The surface this binder covered on small ribosomal subunit protein uS8 ran from the acidic end of a helix, across a shallow patch of nonpolar side chains, to a loop bearing a phenylalanine and two carboxylates. The binder, a helical miniprotein of 72 residues, lay against it with its first two helices. All structures and binding outcomes described here were computed, and none was measured.

Target sequence: MSTHDPISDLITRIRNAQMRSKSKVSTPGSKMRANVLDVLKAEGYIRGYATVEHPSGRSELEIELKYFDGEPVIREIERVSRPGRRVYASVKNLPRVNNGLGISVLSTPKGIMADHDARDANVGGEVLFTVF

Starting binder sequence: EKEKELKKIMEKTKREMLRLLLFAKIQFVKRLKRLSEEQREKYAKEFLKQLGESFEEIQKEFEKEVKKVLEQ

Backbone model:
Amino acid sequence: MSTHDPISDLITRIRNAQMRSKSKVSTPGSKMRANVLDVLKAEGYIRGYATVEHPSGRSELEIELKYFDGEPVIREIERVSRPGRRVYASVKNLPRVNNGLGISVLSTPKGIMADHDARDANVGGEVLFTVF
Amino acid sequence: EKEKELKKIMEKTKREMLRLLLFAKIQFVKRLKRLSEEQREKYAKEFLKQLGESFEEIQKEFEKEVKKVLEQ
Repeated sequence: MSTHDPISDLITRIRNAQMRSKSKVSTPGSKMRANVLDVLKAEGYIRGYATVEHPSGRSELEIELKYFDGEPVIREIERVSRPGRRVYASVKNLPRVNNGLGISVLSTPKGIMADHDARDANVGGEVLFTVF
Repeated sequence: EKEKELKKIMEKTKREMLRLLLFAKIQFVKRLKRLSEEQREKYAKEFLKQLGESFEEIQKEFEKEVKKVLEQ
């Protein structure tokens, strides 16, 4: 079964797991998903993730979620660009999330990165989602 | 070149620490409102311990990232 919007699927899986206070959540493996998770780990939103490979050849990414005082560290996570309605931002128009304490995650020609990294690299791109 | 990378690591660590402080402030106030006077001292001690541990985790990651840049 194919996924029409793998980023929305990932976001939904994370939200659902956090609502149930789960320590871990799995998602189908892909380079795009791993690159997104790399950004989330680097910014302190998750503890990390591991690749789990099955004999069938399919892989999964097992995400270790992060909590403080019983609450998820990811307080808000919202899809921005969607299939059928893409959203792009130039360096000058990069969205600001919670006065700079949150991030936008972008797909750029130089890779998937947070808004502050895109600004430093002087590249714009597709705004995938925001997180705070 | 290395200087730019170290600056990025510092700014990232700063954001994470500030975000943690914001969450801690919100949670501390919220939890205290729901606790009896007798429970508040115990909660405050446990909360500060957890906050300290969270700062240590951020500091350890910062040190690891800085070490990587300086070594390569």

In the starting model, the binder's first helix supplied R15, which formed a salt bridge with target E43, and R19, which hydrogen-bonded to target Y45 and to the backbone of E43 and L101. Binder L20, A24, F47 and L51 gathered around target F68, while binder R31, Y43 and Q50 addressed the neighbouring D69. Every substitution was made in the binder, on the best design so far, here called the working design.

The first trial combined K12W, R31Q and Y43F, and it underperformed the starting design in silico by a wide margin. No reliable pose emerged. Binder K12 had rested against target A42, R31 had formed a salt bridge and a backbone hydrogen bond with target D69, and Y43 had hydrogen-bonded to the same aspartate. Removing both a charge and a hydroxyl from around D69 may have been costly, although the bulky tryptophan could also have contributed.

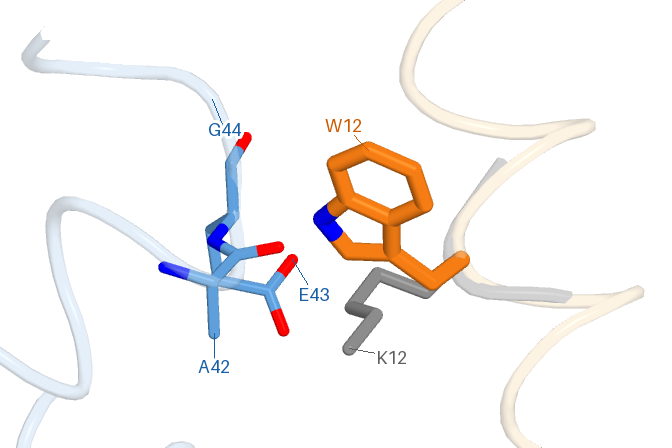
K12W, laid onto the earlier design's pose, is shown near target A42, E43 and G44, with the old side chain gray, the new one orange and target residues blue. Each close-up shows one of several predicted models, with close polar atoms joined by dashes; the discussion ignores those that don't recur across predictions.

The pair E16T and R31K, tried next, outperformed the starting design in silico and became the working design. Threonine gave up the salt bridge from binder E16 to target K66 and only grazed target E43. Lysine preserved the arginine's bonds to target D69 and also lay against that residue. Taking a negative charge away from the vicinity of E43 may have helped, as may the lysine's fit, but their effects were not separated.

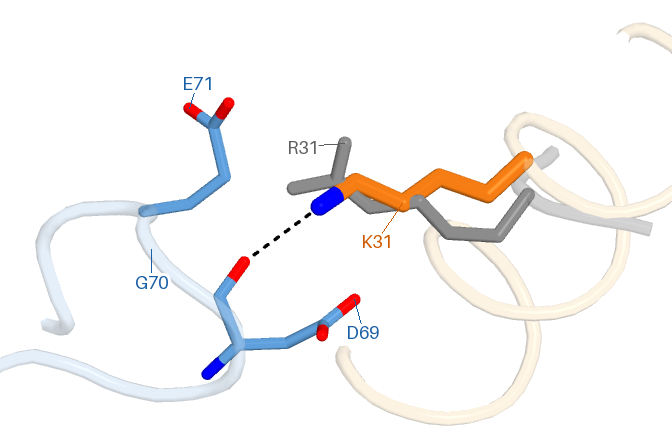
R31K is shown with target D69, G70 and E71.

With K8I, R15K and F23Y, the third trial fell far below the working design in silico, and its placement was uncertain. Binder K8 had touched target D120, R15 had engaged target E43 and H116, and F23 had lain against target F68, E71, P72 and R75. Lysine has less reach and fewer hydrogen-bond donors than arginine, and tyrosine brings a hydroxyl that needs a partner. Either could have mattered, as could the loss of charge at position 8.

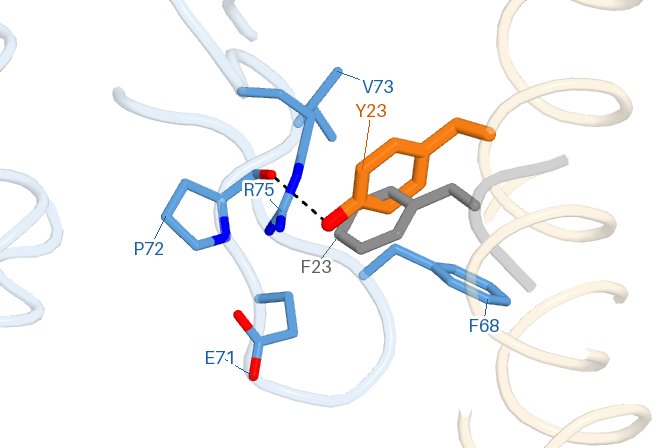
F23Y is shown among target F68, E71, P72, V73 and R75.

Trial 4 introduced F23E, A24I and Y43N and underperformed heavily in silico, with no dependable model of the complex. The substitutions replaced the ring of binder F23 with a carboxylate near target E71, enlarged the small A24 where it met target F68, and shortened the side chain that had reached target D69. Repulsion, crowding and a lost hydrogen bond were all plausible causes.

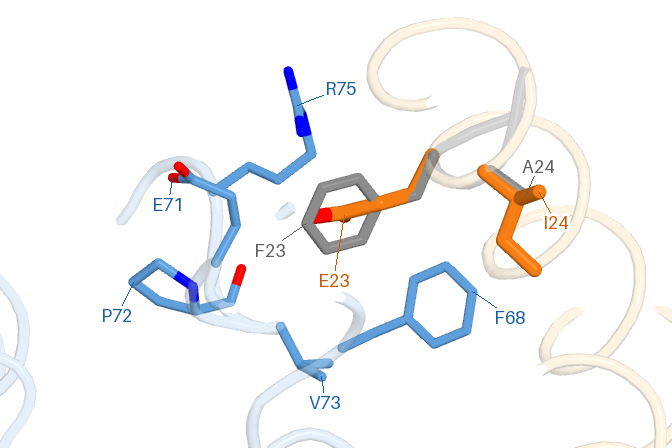
F23E and A24I, laid onto the earlier design's pose, are shown with target F68, E71, P72, V73 and R75.

L22E, made alone, underperformed in silico. The leucine had only brushed target L101 and F132, whereas the glutamate settled against L101. Binder R19 gained a salt bridge with target E43 but left F132, and binder L18 and K8 lost their contacts with target L101 and D120, respectively. A carboxylate probably suited this nonpolar patch poorly.

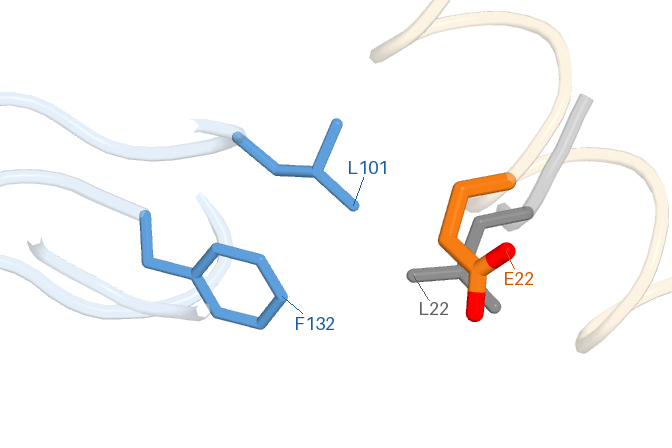
L22E is shown beside target L101 and F132.

The sixth trial, K8R, roughly matched the working design in silico and was not carried forward. Arginine kept the lysine's contact with target D120 and added a salt bridge to it, while binder F23 drew away from target E71 and P72. An ion pair at the edge of an interface competes with water, which may explain why this one brought no net benefit.

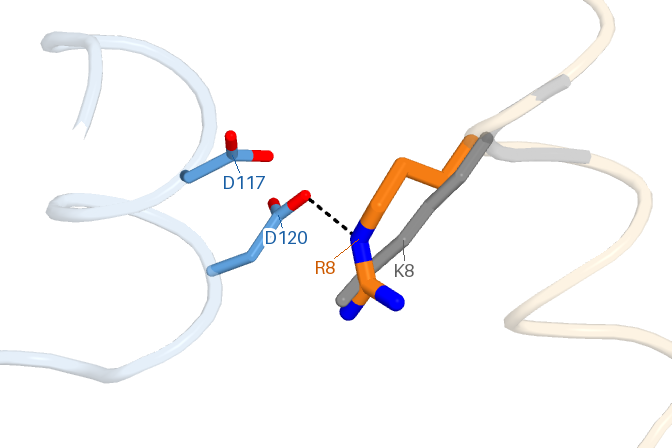
K8R is shown with target D117 and D120.

Q27D and E57P together underperformed severely in silico, and the binder could not be placed with confidence. Binder Q27 had rested on target E71, so aspartate would have brought a negative charge to an already acidic loop. Proline removed the salt bridge between binder E57 and target R47 and was liable to distort the second helix.

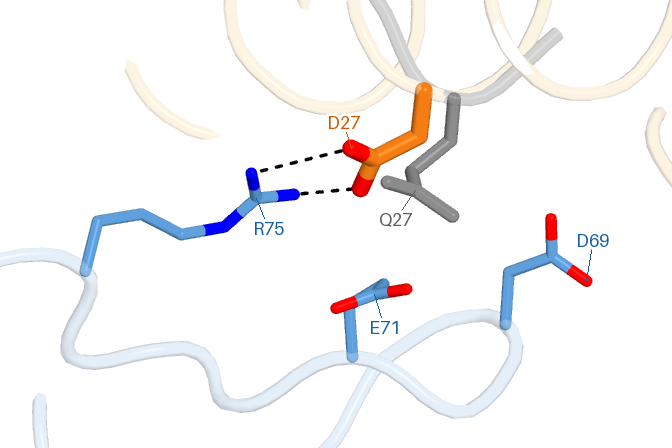
Q27D is shown with target D69, E71 and R75.

In trial 8, R19E accompanied F23Y, and the variant underperformed in silico by a large margin, without a trustworthy pose. Binder R19 had donated hydrogen bonds to the target backbone at E43 and L101 and had lain against Y45 and F132. Glutamate cannot donate to backbone carbonyls, which made the charge reversal a likely cause. However, F23Y had also been present in the third trial and could not be cleared.

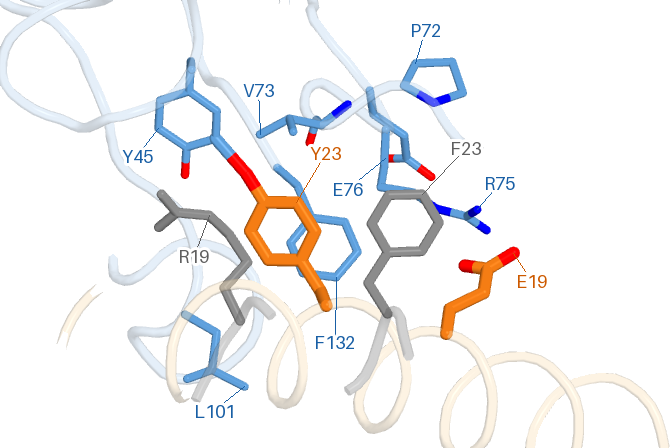
F23Y and R19E are shown with target Y45, P72, V73, R75, E76, L101 and F132.

The combination of K12R, L20V and F47Y underperformed in silico, and its binding geometry was left unresolved. In the working design, binder K12 hydrogen-bonded to the backbone of target A42, while L20 and F47 both met target F68. A shorter side chain at 20 and an added hydroxyl at 47 may have disturbed the nonpolar enclosure of that ring, though this trial could not apportion the loss.

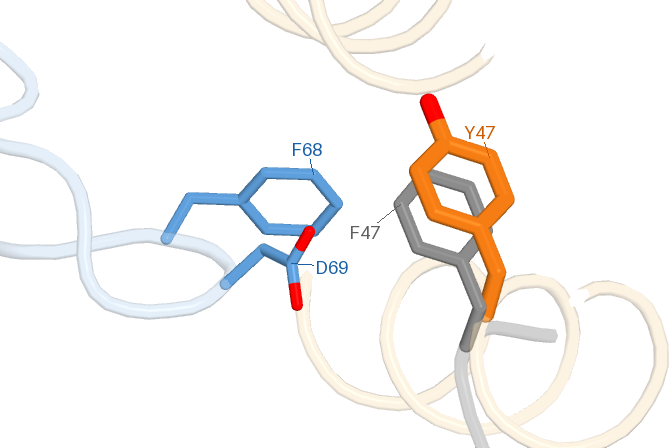
F47Y is shown beside target F68 and D69.

Trial 10 tested I26Y, which underperformed the working design in silico. Both residues made only glancing contact with target R75, so the larger ring gained nothing locally. Binder K8, L18 and R19 rearranged just as they had with L22E, suggesting a small shift of the helix. The contacts at position 26 did not themselves explain the result.

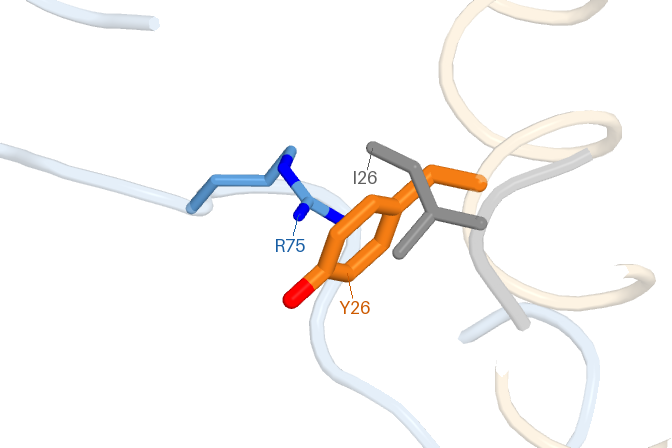
I26Y is shown near target R75.

F47I performed about as well in silico as the working design, which was retained. Isoleucine still met target F68 but no longer reached D69. Binder Q27 acquired a hydrogen bond to D69, while binder K31 lost its backbone bond and close fit there. An aliphatic side chain apparently sufficed at this side of F68.

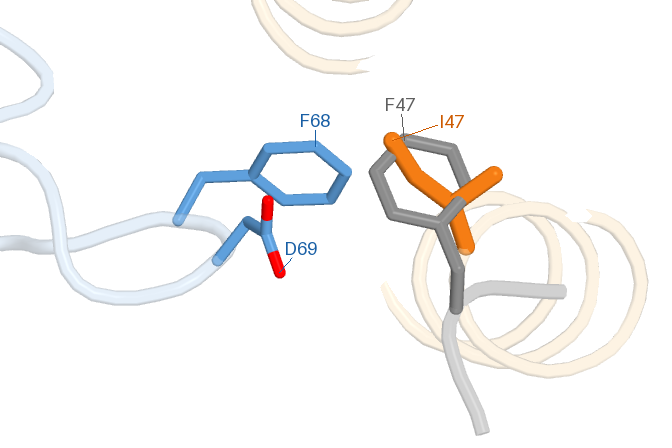
F47I is shown with target F68 and D69.

The twelfth trial brought together L22A, I26T and Y43M, and it greatly underperformed in silico, yielding no credible pose. Binder L22 had been in marginal contact with target L101 and F132, and I26 with R75, whereas Y43 had hydrogen-bonded to target D69. Methionine could not replace that hydroxyl, and the two smaller residues may also have weakened the binder's own packing.

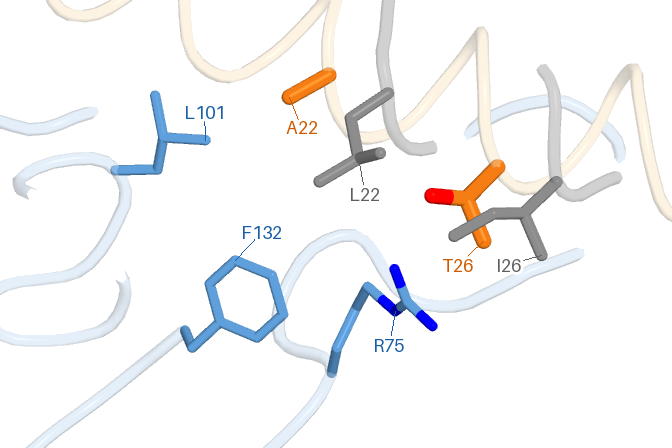
L22A and I26T are shown with target R75, L101 and F132.

L18Q, Q27R and Y43F likewise underperformed by a wide margin in silico and gave no settled pose. Binder L18 had lain on target L101 and Q27 on target E71, and phenylalanine again removed the hydroxyl directed at target D69. Every variant lacking binder Y43 had fared very poorly, which suggested that the tyrosine mattered, but each had carried other substitutions.

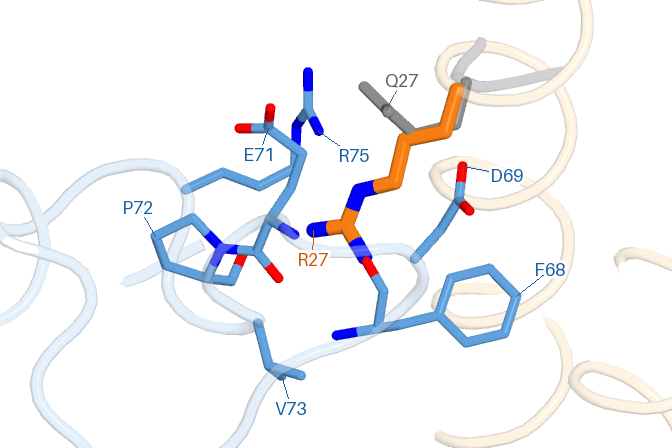
Q27R, laid onto the earlier design's pose, is shown with target F68, D69, E71, P72, V73 and R75.

Two valines, L18V and Q27V, made up trial 14, which underperformed in silico. V18 scarcely reached target L101, and V27 lay against target D69 and E71 with no means of hydrogen bonding to them. Binder R19 left target F132, and new salt bridges from R19 to target E43 and from K30 to target E71 did not compensate. Valine's short reach and modest helix propensity may both have counted against it.

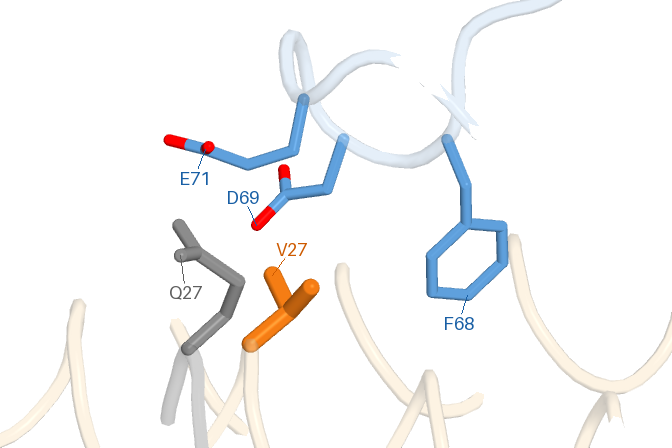
Q27V is shown with target F68, D69 and E71.

K12R on its own far outperformed the working design in silico and replaced it. The lysine's hydrogen bond to the backbone of target A42 gave way to an arginine lying along both A42 and E43. Binder T16 now hydrogen-bonded to the E43 backbone, F23 moved from target E71 and P72 onto F132, and Q27 traded its contact with E71 for a hydrogen bond to target D69. Arginine seemed to have reseated the first helix, and its success here implicated L20V, F47Y or both in the loss in trial 9.

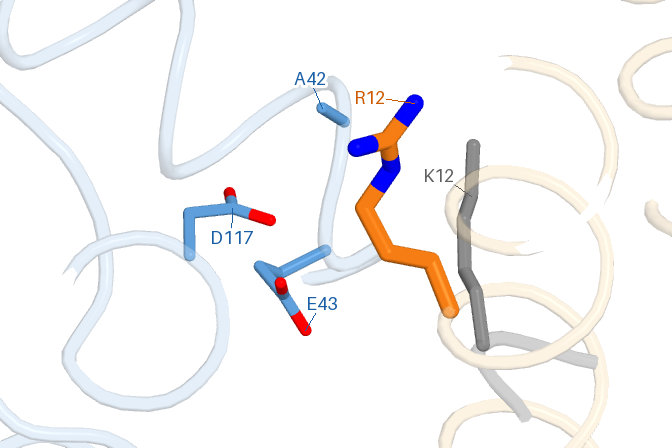
K12R is shown with target A42, E43 and D117.

Trial 16 added L18K, K30R and Q50E, outperformed the working design in silico, and was carried forward. K18 kept the leucine's contact with target L101, presumably through its long methylene chain. R30 formed a salt bridge with target E71, where the lysine had held no steady contact. E50 retained contact with target F68 and a hydrogen bond to the D69 backbone, although it put like charges close together. Binder Q27 also gained hydrogen bonds to target R75 and the F68 backbone. No single substitution could be credited.

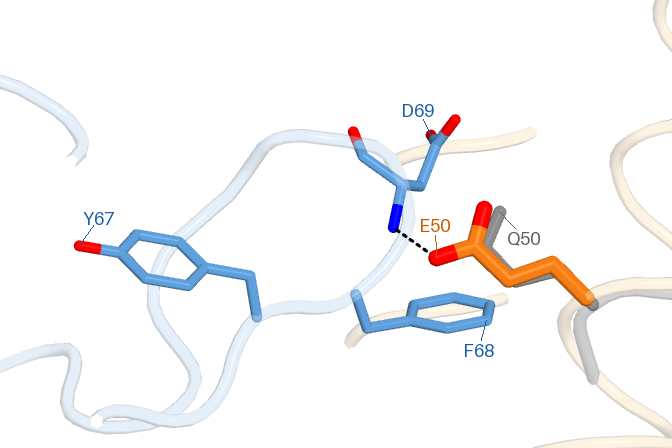
Q50E is shown with target Y67, F68 and D69.

Q27I then underperformed in silico and was set aside. Isoleucine rested against target D69 and E71 but could make none of the glutamine's hydrogen bonds to D69, R75 or the F68 backbone. Binder F23 also slipped from target F132 back to E71 and P72. The position appeared to favor a neutral amide able both to donate and to accept hydrogen bonds.

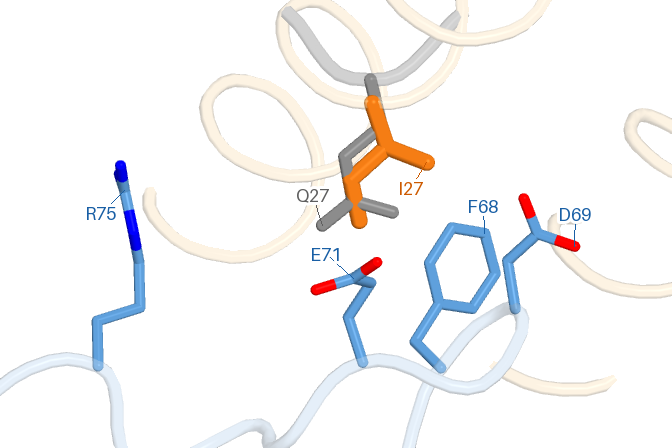
Q27I is shown with target F68, D69, E71 and R75.

The best design overall was that of trial 16, carrying K12R, E16T, L18K, K30R, R31K and Q50E. It far outperformed the starting design in silico, and its interface was predicted with confidence.

Final binder sequence: EKEKELKKIMERTKRTMKRLLLFAKIQFVRKLKRLSEEQREKYAKEFLKELGESFEEIQKEFEKEVKKVLEQ

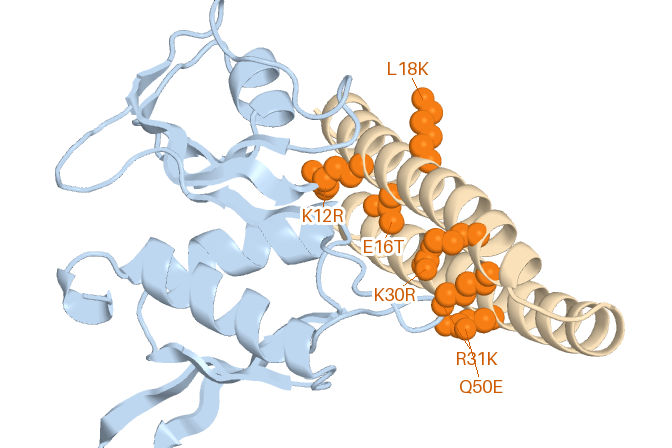
The whole final complex is shown with the target pale blue, the binder pale orange and the side chains that differ from the start as orange spheres.

At the target's helix end, the predictions favored arginine at binder position 12, the clearest single gain. It worked alongside R15 and T16 at target E43, and R19 reaching Y45, L101 and F132. Long side chains at 18 and a phenylalanine at 23 covered the nonpolar patch in the best models. Target F68 was best served by a nonpolar enclosure of binder L20, A24, F47 and L51, with isoleucine tolerated at 47. The acidic D69 and E71 were met by binder Q27, R30, K31 and Y43, while binder E57 and E61 paired with target R47 and K41.

The predictions argued directly against glutamate at binder position 22, tyrosine at 26 and isoleucine at 27. On the weaker evidence of combined substitutions, they also discouraged replacing R19, F23 or Y43, shortening L20, and putting proline in the second helix. An added salt bridge was not enough in itself, and the favored designs kept both the nonpolar cover on the target's F68 and the hydrogen bonds around it.